# Swap by swap through a minibinder for a RanBP2-type domain-containing protein

The target was a RanBP2-type domain-containing protein from Gammaproteobacteria, possibly just one domain of it.

Target sequence: MRLVYQHENRGLVYSVRNILAMNDIDCHVKNDHSNTMGAELGLGNIQLELWVLDDSEYTRAREIIDEHLQEPENAEDWTCSNCGEINAAQFGLCWNCQTEVNE

Starting binder: SDDVFEKLKDPNFKEKFKAVIRFLIEGGLLRIFKYGGDKETFKEIVRDKIDLSDEDIEDIYEILIQLFRKKR

Here is the predicted structure of the unmutated complex.
């Protein structure tokens, strides 16, 4: 097994796990102590660790992770042509009126 | 089969939706849920930061997955 990702945010680690699973990479989360006394007392950085089971998958796993996590934060918002609302770059429909992007 | 967007006609729910989307954008989480997140992970993250019922959080998640760009 090889460590491919770690973060204190449980949601991020499990989301990365799901991304790898969708790409048929077997992985395991270690240090998931969400109910530990340390977490309840706010004692800092409980690091969840994501490990790939097959060492030969490490490079592919890192490439997938880097591709998904390095998408630019500053991808441009778009303004709906129908209602004028501002939408995140990731949306294909306006959140307010469901008009398709670029329509 | 249910039109999840109907709840966005309620001004109170609309403000909840906008608050969640703002939180996700500011945390860099929106793109992660586009590609790999699931409902239970979404609920954990949002419930910890925003005071919403589980029903509202689930409805917001269902709206969110419908909004993401689809491949052509």
């Amino acid at each position: 097994m090889r460590l491919v990702y770690q973060h204190e945010n449980r949601g991020l680690v499990y989301s990365v796990r799901n991304i790898l699973a969708m790409n048929d990479i077997d992985c395991h989360v270690k240090n998931d102590h969400s109910n530990t006394m340390g977490a309840e007392l706010g004692l800092g950085n409980i690091q969840l660790e994501l490990w790939v089971l097959d060492d030969s998958e490490y490079t592919r796993a890192r490439e997938i992770i880097d591709e998904h996590l390095q998408e630019p934060e500053n991808a441009e918002d778009w303004t709906c042509s129908n209602c004028g609302e501002i939408n995140a770059a990731q949306f294909g429909l306006c959140w307010n009126c469901q008009t398709e992007v670029n329509e | 089969s249910d039109d999840v967007f109907e709840k966005l006609k309620d001004p109170n729910f609309k403000e909840k939706f906008k608050a969640v989307i703002r939180f996700l954008i500011e945390g860099g989480l929106l793109r992660i849920f586009k590609y790999g997140g699931d409902k239970e992970t979404f609920k954990e993250i949002v419930r910890d930061k925003i005071d919403l019922s589980d029903e509202d959080i689930e409805d917001i998640y269902e709206i969110l997955i419908q909004l993401f760009r689809k491949k052509r």

All structures and outcomes here were computed rather than measured, with each swap judged by its predicted interface.

## Design 1: K18R, K34H, L67A

With K18R, K34H and L67A in the binder, the modelled interface improved over the start. On binder helix 2, Arg18 still rested against target Trp95 and added a salt bridge to target Glu85, as did nearby binder Lys14. His34, on helix 3, only grazed target Gln90, where lysine had packed. Ala67, on helix 5, gave up packing against target Leu93 but kept its backbone hydrogen bonds to target Gly92 and Leu93. The salt bridges may explain the gain, though no swap was isolated. This design became the baseline.

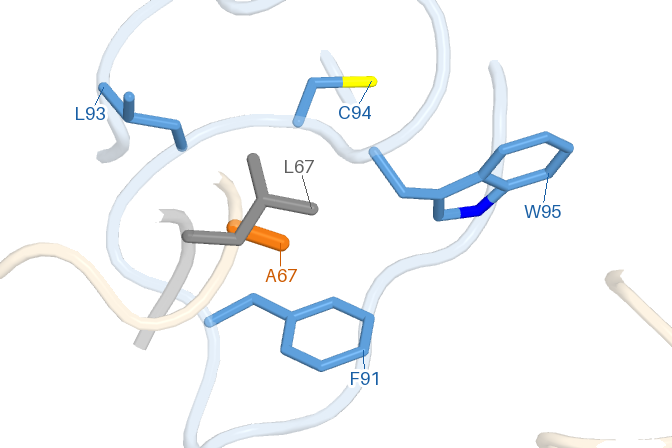
L67A beside target Phe91, Leu93 and Trp95, with the old side chain gray, the new one orange and target residues blue. The close-ups each come from a single predicted structure, whose polar contacts are dashed; the text follows the consensus of the predictions, so the two can differ.

## Design 2: F5Y, I45R, K49Y

The combination of F5Y, I45R and K49Y ranked lower than the baseline. Binder Tyr5 met target Gln98 just as phenylalanine had. On helix 4, however, Arg45 lost isoleucine's packing against target Gly11 and the backbone hydrogen bond to target Asn9, while loop residue Tyr49 lost a faint Asn9 contact. Position 45 was the likeliest culprit, but the swaps could not be separated.

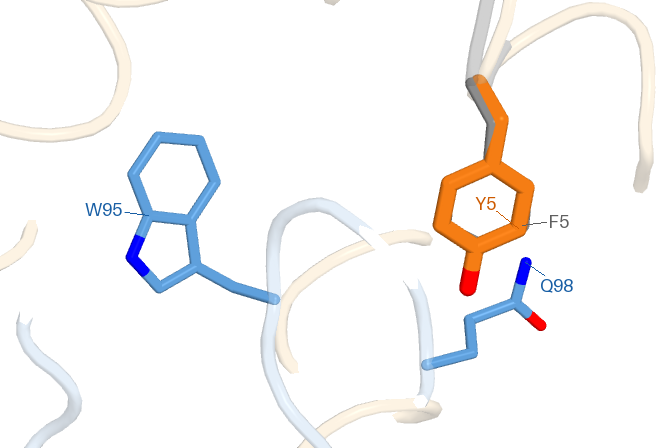
F5Y near target Trp95 and Gln98, with the old binder overlaid on the new pose.

## Design 3: G28L

G28L was computed to be unfavorable. The glycine, in the binder loop before helix 3, had made no lasting contact, whereas leucine reached target Gln70 and Glu71. Despite other gains too, binder Ile32 lost target Ser15 and His68, and binder Lys14 lost its salt bridge. Accommodating the leucine may have shifted the binder away from more useful contacts.

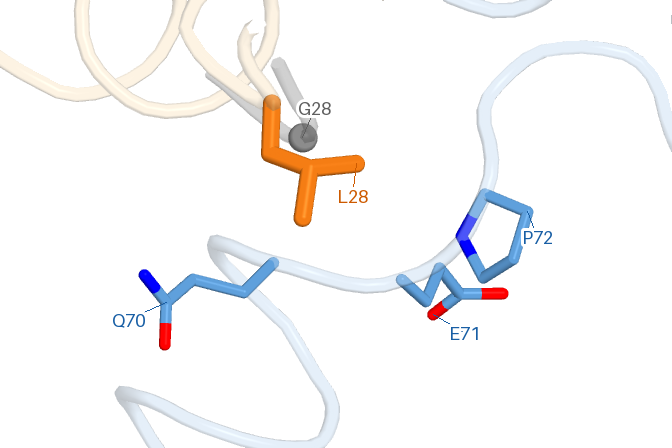
G28L with target Gln70, Glu71 and Pro72.

## Design 4: T41S

T41S was predicted to be harmless, ranking about level with the baseline, and was not carried forward. At this helix 4 position, serine preserved the hydrogen bond to target Ser15 and the contact with target Gly11. Packing against target Tyr14 disappeared along with threonine's methyl group, apparently at little cost.

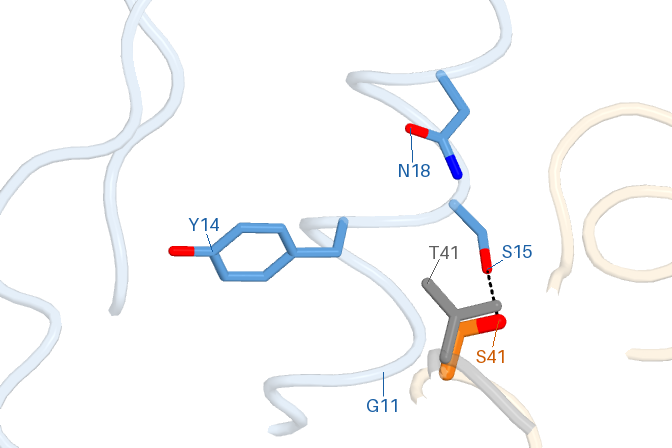
T41S among target Gly11, Tyr14, Ser15 and Asn18.

## Design 5: E44Q

The E44Q swap was expected to reduce affinity. Glu44, on binder helix 4, had lain against target Arg10 and Gly11 and formed a salt bridge with the arginine. Glutamine, similar in size but neutral, held no persistent contact, which suggested that the charge mattered. Binder Thr41 also lost its hydrogen bond to target Ser15.

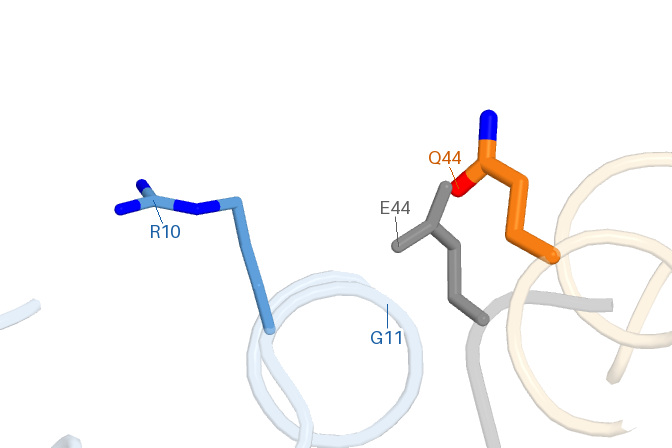
E44Q opposite target Arg10 and Gly11.

## Design 6: G28H

G28H ranked higher and became the baseline. Neither glycine nor histidine consistently touched the target from this loop, so the contacts did not explain the gain. Given the leucine result, simply replacing glycine was not enough.

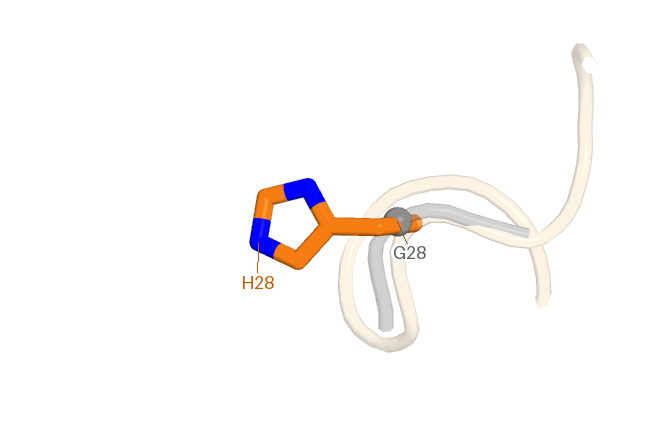
G28H, with no target residue near enough to be drawn.

## Design 7: I45M

I45M was predicted to be helpful and was kept. Binder Met45 retained the backbone hydrogen bond to target Asn9 and the packing against target Gly11, and also reached target Leu12. A longer, unbranched nonpolar side chain probably fitted this patch better, since the target's glycine leaves room for a close approach.

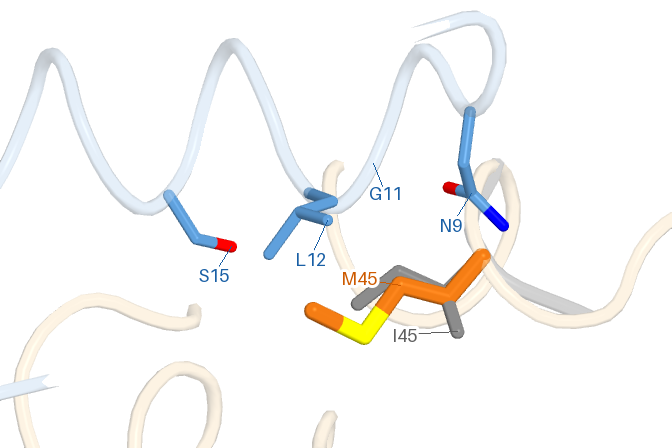
I45M alongside target Asn9, Gly11 and Leu12.

## Design 8: F5H, R31N, I32N

After F5H, R31N and I32N, the modelled interface deteriorated. Ile32, on binder helix 3, had nestled among target Leu12, Ser15, Val16, Ile19, His68 and Leu69. Asparagine hydrogen-bonded to Ser15 but let go of Val16, Ile19 and His68. Binder Asn31 traded packing against target His68 and Pro72 for a hydrogen bond to target Gln90, while binder His5 stayed against target Gln98. A polar amide in a largely greasy site was a plausible cause, although I32N was not tested alone.

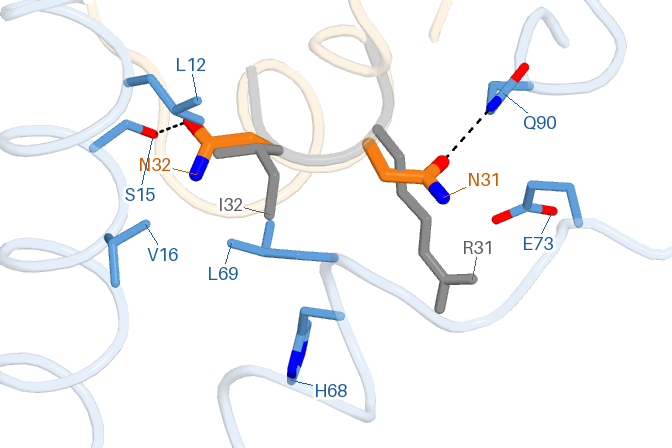
I32N and R31N with target Leu12, Ser15, Val16, His68, Leu69 and Gln90.

## Design 9: K71R

K71R left the ranking essentially unchanged, and the baseline kept its lysine. Neither side chain settled against the target from the binder's C-terminal tail, consistent with a charge-preserving swap having little effect there.

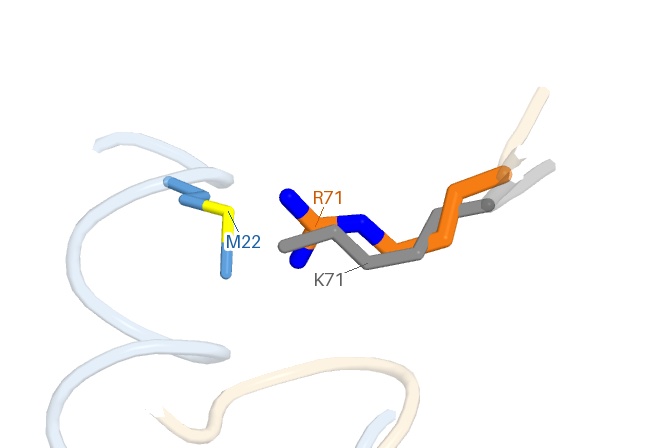
K71R and target Met22.

## Design 10: L30F

L30F was predicted to be harmful. Leucine on binder helix 3 had leaned on target Gln90, and phenylalanine extended that contact to target Ala88 and Phe91. Meanwhile, binder Arg69 lost its hydrogen bond to the backbone of target Ala89 and its packing against Gln90 and Phe91. The larger ring seemed to compete with Arg69 for the same surface.

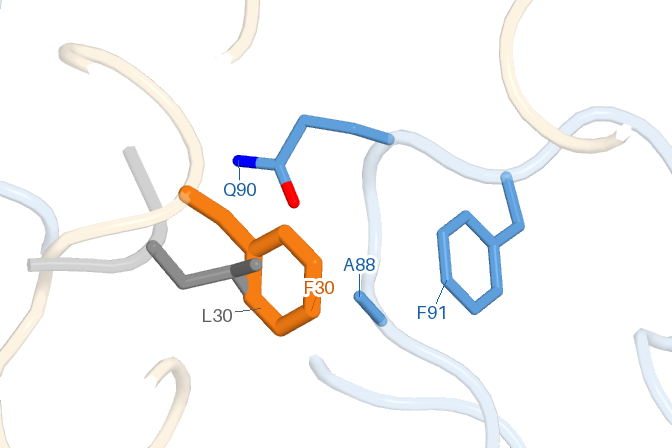
L30F next to target Ala88, Gln90 and Phe91.

## Design 11: M45R

M45R ranked far lower than the baseline. Binder Met45 had engaged target Asn9, Gly11 and Leu12, but the variant could not be placed reliably on the target, so its contacts were unknown. A bulky, charged group probably suited this close nonpolar contact poorly, in line with Design 2.

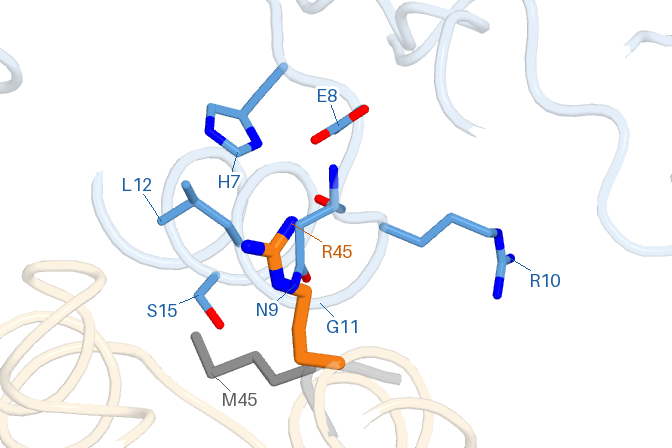
M45R overlaid on the earlier design's pose, near target Asn9, Arg10, Gly11 and Leu12.

## Design 12: F5T, L29F, G36M

Together, F5T, L29F and G36M were computed to be strongly unfavorable. Binder Thr5 still met target Gln98, and on helix 3, Phe29 spread from target Leu12 onto His7 and Asn9. On the same helix, Met36 pressed against target Ser15 and Asn18, but glycine's backbone hydrogen bond to Asn18 vanished. So did the bond from binder Thr41 to Ser15. Added bulk may have wedged the helices apart, though no single swap could be blamed.

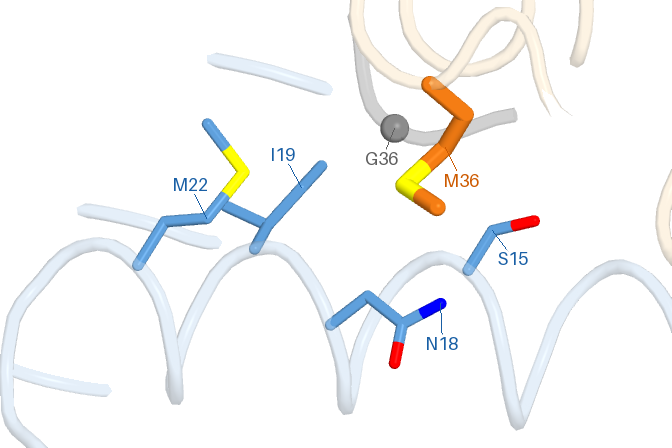
G36M facing target Ser15, Asn18, Ile19 and Met22.

## Design 13: G36A, D38N, L64V

The design carrying G36A, D38N and L64V ranked lower. Binder Ala36 kept the backbone hydrogen bond to target Asn18 and added contact with target Ile19. In the following loop, Asn38 lost aspartate's hydrogen bond to Asn18, while Val64 on helix 5 still touched target Phe91. The lost bond, extra bulk at 36 or the shorter side chain at 64 could each have contributed.

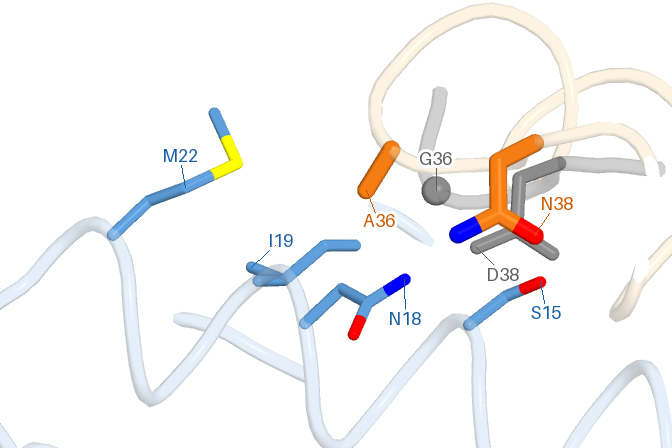
G36A and D38N near target Ser15, Asn18, Ile19 and Met22.

## Design 14: G36S

On its own, G36S was expected to reduce affinity. Binder Ser36 touched target Ile19 but lacked the backbone hydrogen bond to target Asn18, and binder Thr41 came away from target Gly11 and Ser15. A new hydrogen bond between binder Tyr35 and target His68 did not compensate. Even a small side chain seemed to obstruct the close approach that glycine allowed.

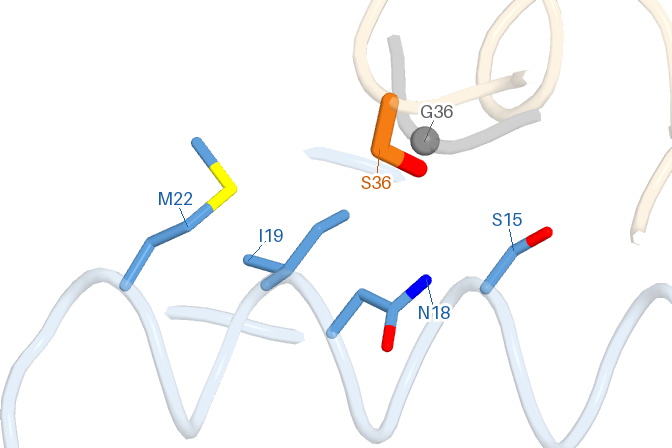
G36S beside target Ser15, Asn18 and Ile19.

## Design 15: T41I

With T41I, the modelled interface deteriorated sharply. Binder Ile41 still lay against target Gly11 and Tyr14, but had no hydroxyl to bond with target Ser15. Serine had kept that bond, shed some packing and been tolerated, so the hydroxyl looked like the important feature. Isoleucine's greater bulk may have added to the penalty.

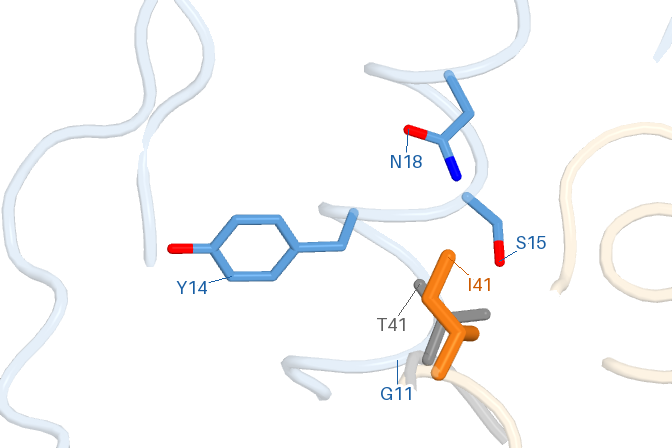
T41I among target Gly11, Tyr14, Ser15 and Asn18.

## Design 16: Y35D, E55D, K71R

Y35D, E55D and K71R were jointly expected to enhance affinity, and all entered the baseline. Asp35, on binder helix 3, kept tyrosine's contacts with target Ile19 and His68 and added a hydrogen bond to the histidine, a natural partner for a carboxylate. Asp55 on helix 5 stayed off the interface, and binder Arg71 only brushed target Met22. K71R alone had been neutral, and the contacts pointed toward Y35D, but its effect was not separated from the others.

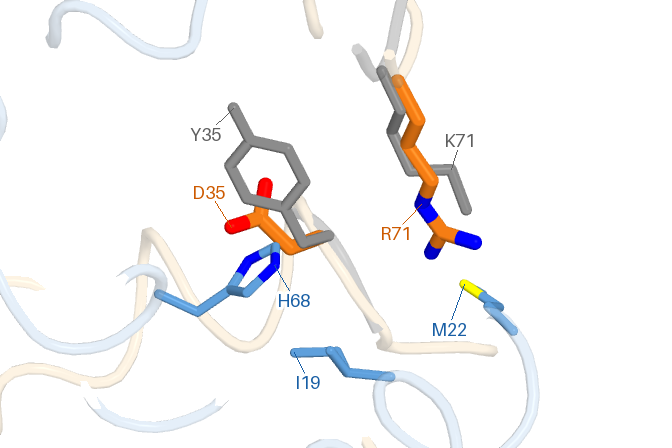
Y35D and K71R with target Ile19, Met22 and His68.

## Design 17: H34K, I50V, F68L

The set of H34K, I50V and F68L was predicted to be harmful. Binder Lys34 only skimmed target Gln90, where histidine had packed, and loop position 50 remained out of contact. Binder Leu68 still met target Gln90 and Phe91, but its neighbor Arg69 lost hydrogen bonds to the backbone of target Ala89 and Gln90. The swaps may together have loosened the binder's tail.

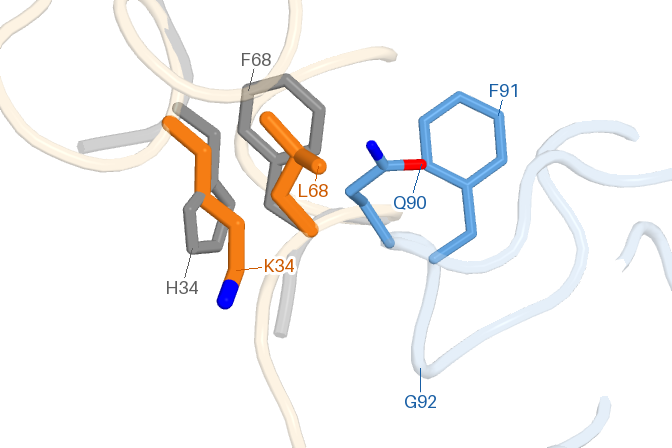
F68L and H34K around target Gln90, Phe91 and Gly92.

## Design 18: F17L

F17L was computed to be unfavorable, so the baseline stood. Leucine on binder helix 2 still touched target Trp95, and binder Ile21 joined it there. Across the interface, however, binder Ile32 lost target Ser15 and Val16. Replacing the aromatic ring with a smaller group may have tilted the binder at that distant patch's expense.

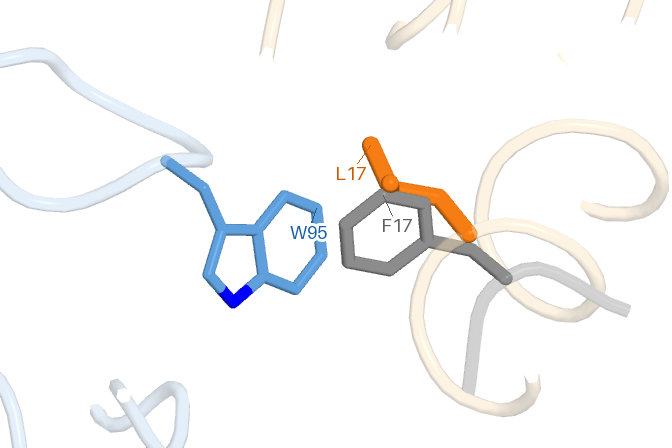
F17L against target Trp95.

## The best design and what the predictions favored

Design 16 was the best overall, ranking far higher than the start with a confidently predicted interface. It carried K18R, G28H, K34H, Y35D, I45M, E55D, L67A and K71R.

Final binder: SDDVFEKLKDPNFKEKFRAVIRFLIEGHLLRIFHDGGDKETFKEMVRDKIDLSDDDIEDIYEILIQAFRKRR

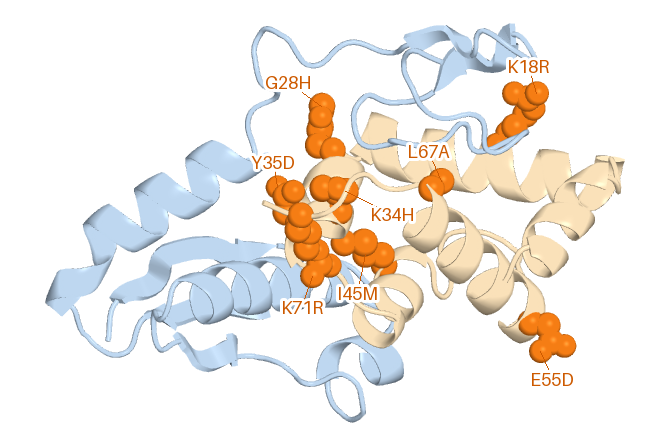
The final complex, with the target pale blue, the binder pale orange and side chains that differ from the start as orange spheres.

Against the target's helices, the predictions favored nonpolar packing bordered by specific polar partners. That meant binder Ile32 in the site around target Leu12, Val16 and Ile19, and flexible binder Met45 over target Gly11 and Leu12. They also favored a small hydroxyl side chain at binder position 41 for target Ser15, a negative charge at 44 for target Arg10, and glycine at 36 beside target Asn18. Binder Asp35 opposite target His68 was supported only in combination, and binder His28 helped for no visible reason.

Around target Phe91 and Trp95, the favored design used binder Phe17, Ile21, Leu64 and Phe68 for hydrophobic packing, with the aromatic ring preferred over leucine at 17. Binder Ala67 and Arg69 supplied backbone hydrogen bonds, and binder Arg18, never tested alone, paired with target Glu85.

The predictions argued most strongly against arginine at binder position 45 and isoleucine at 41. They also disfavored neutralizing 44, leucine at 28, phenylalanine at 30, a side chain at 36 and, less certainly, a polar residue at 32. Extra local packing was often a poor trade when established contacts elsewhere were lost.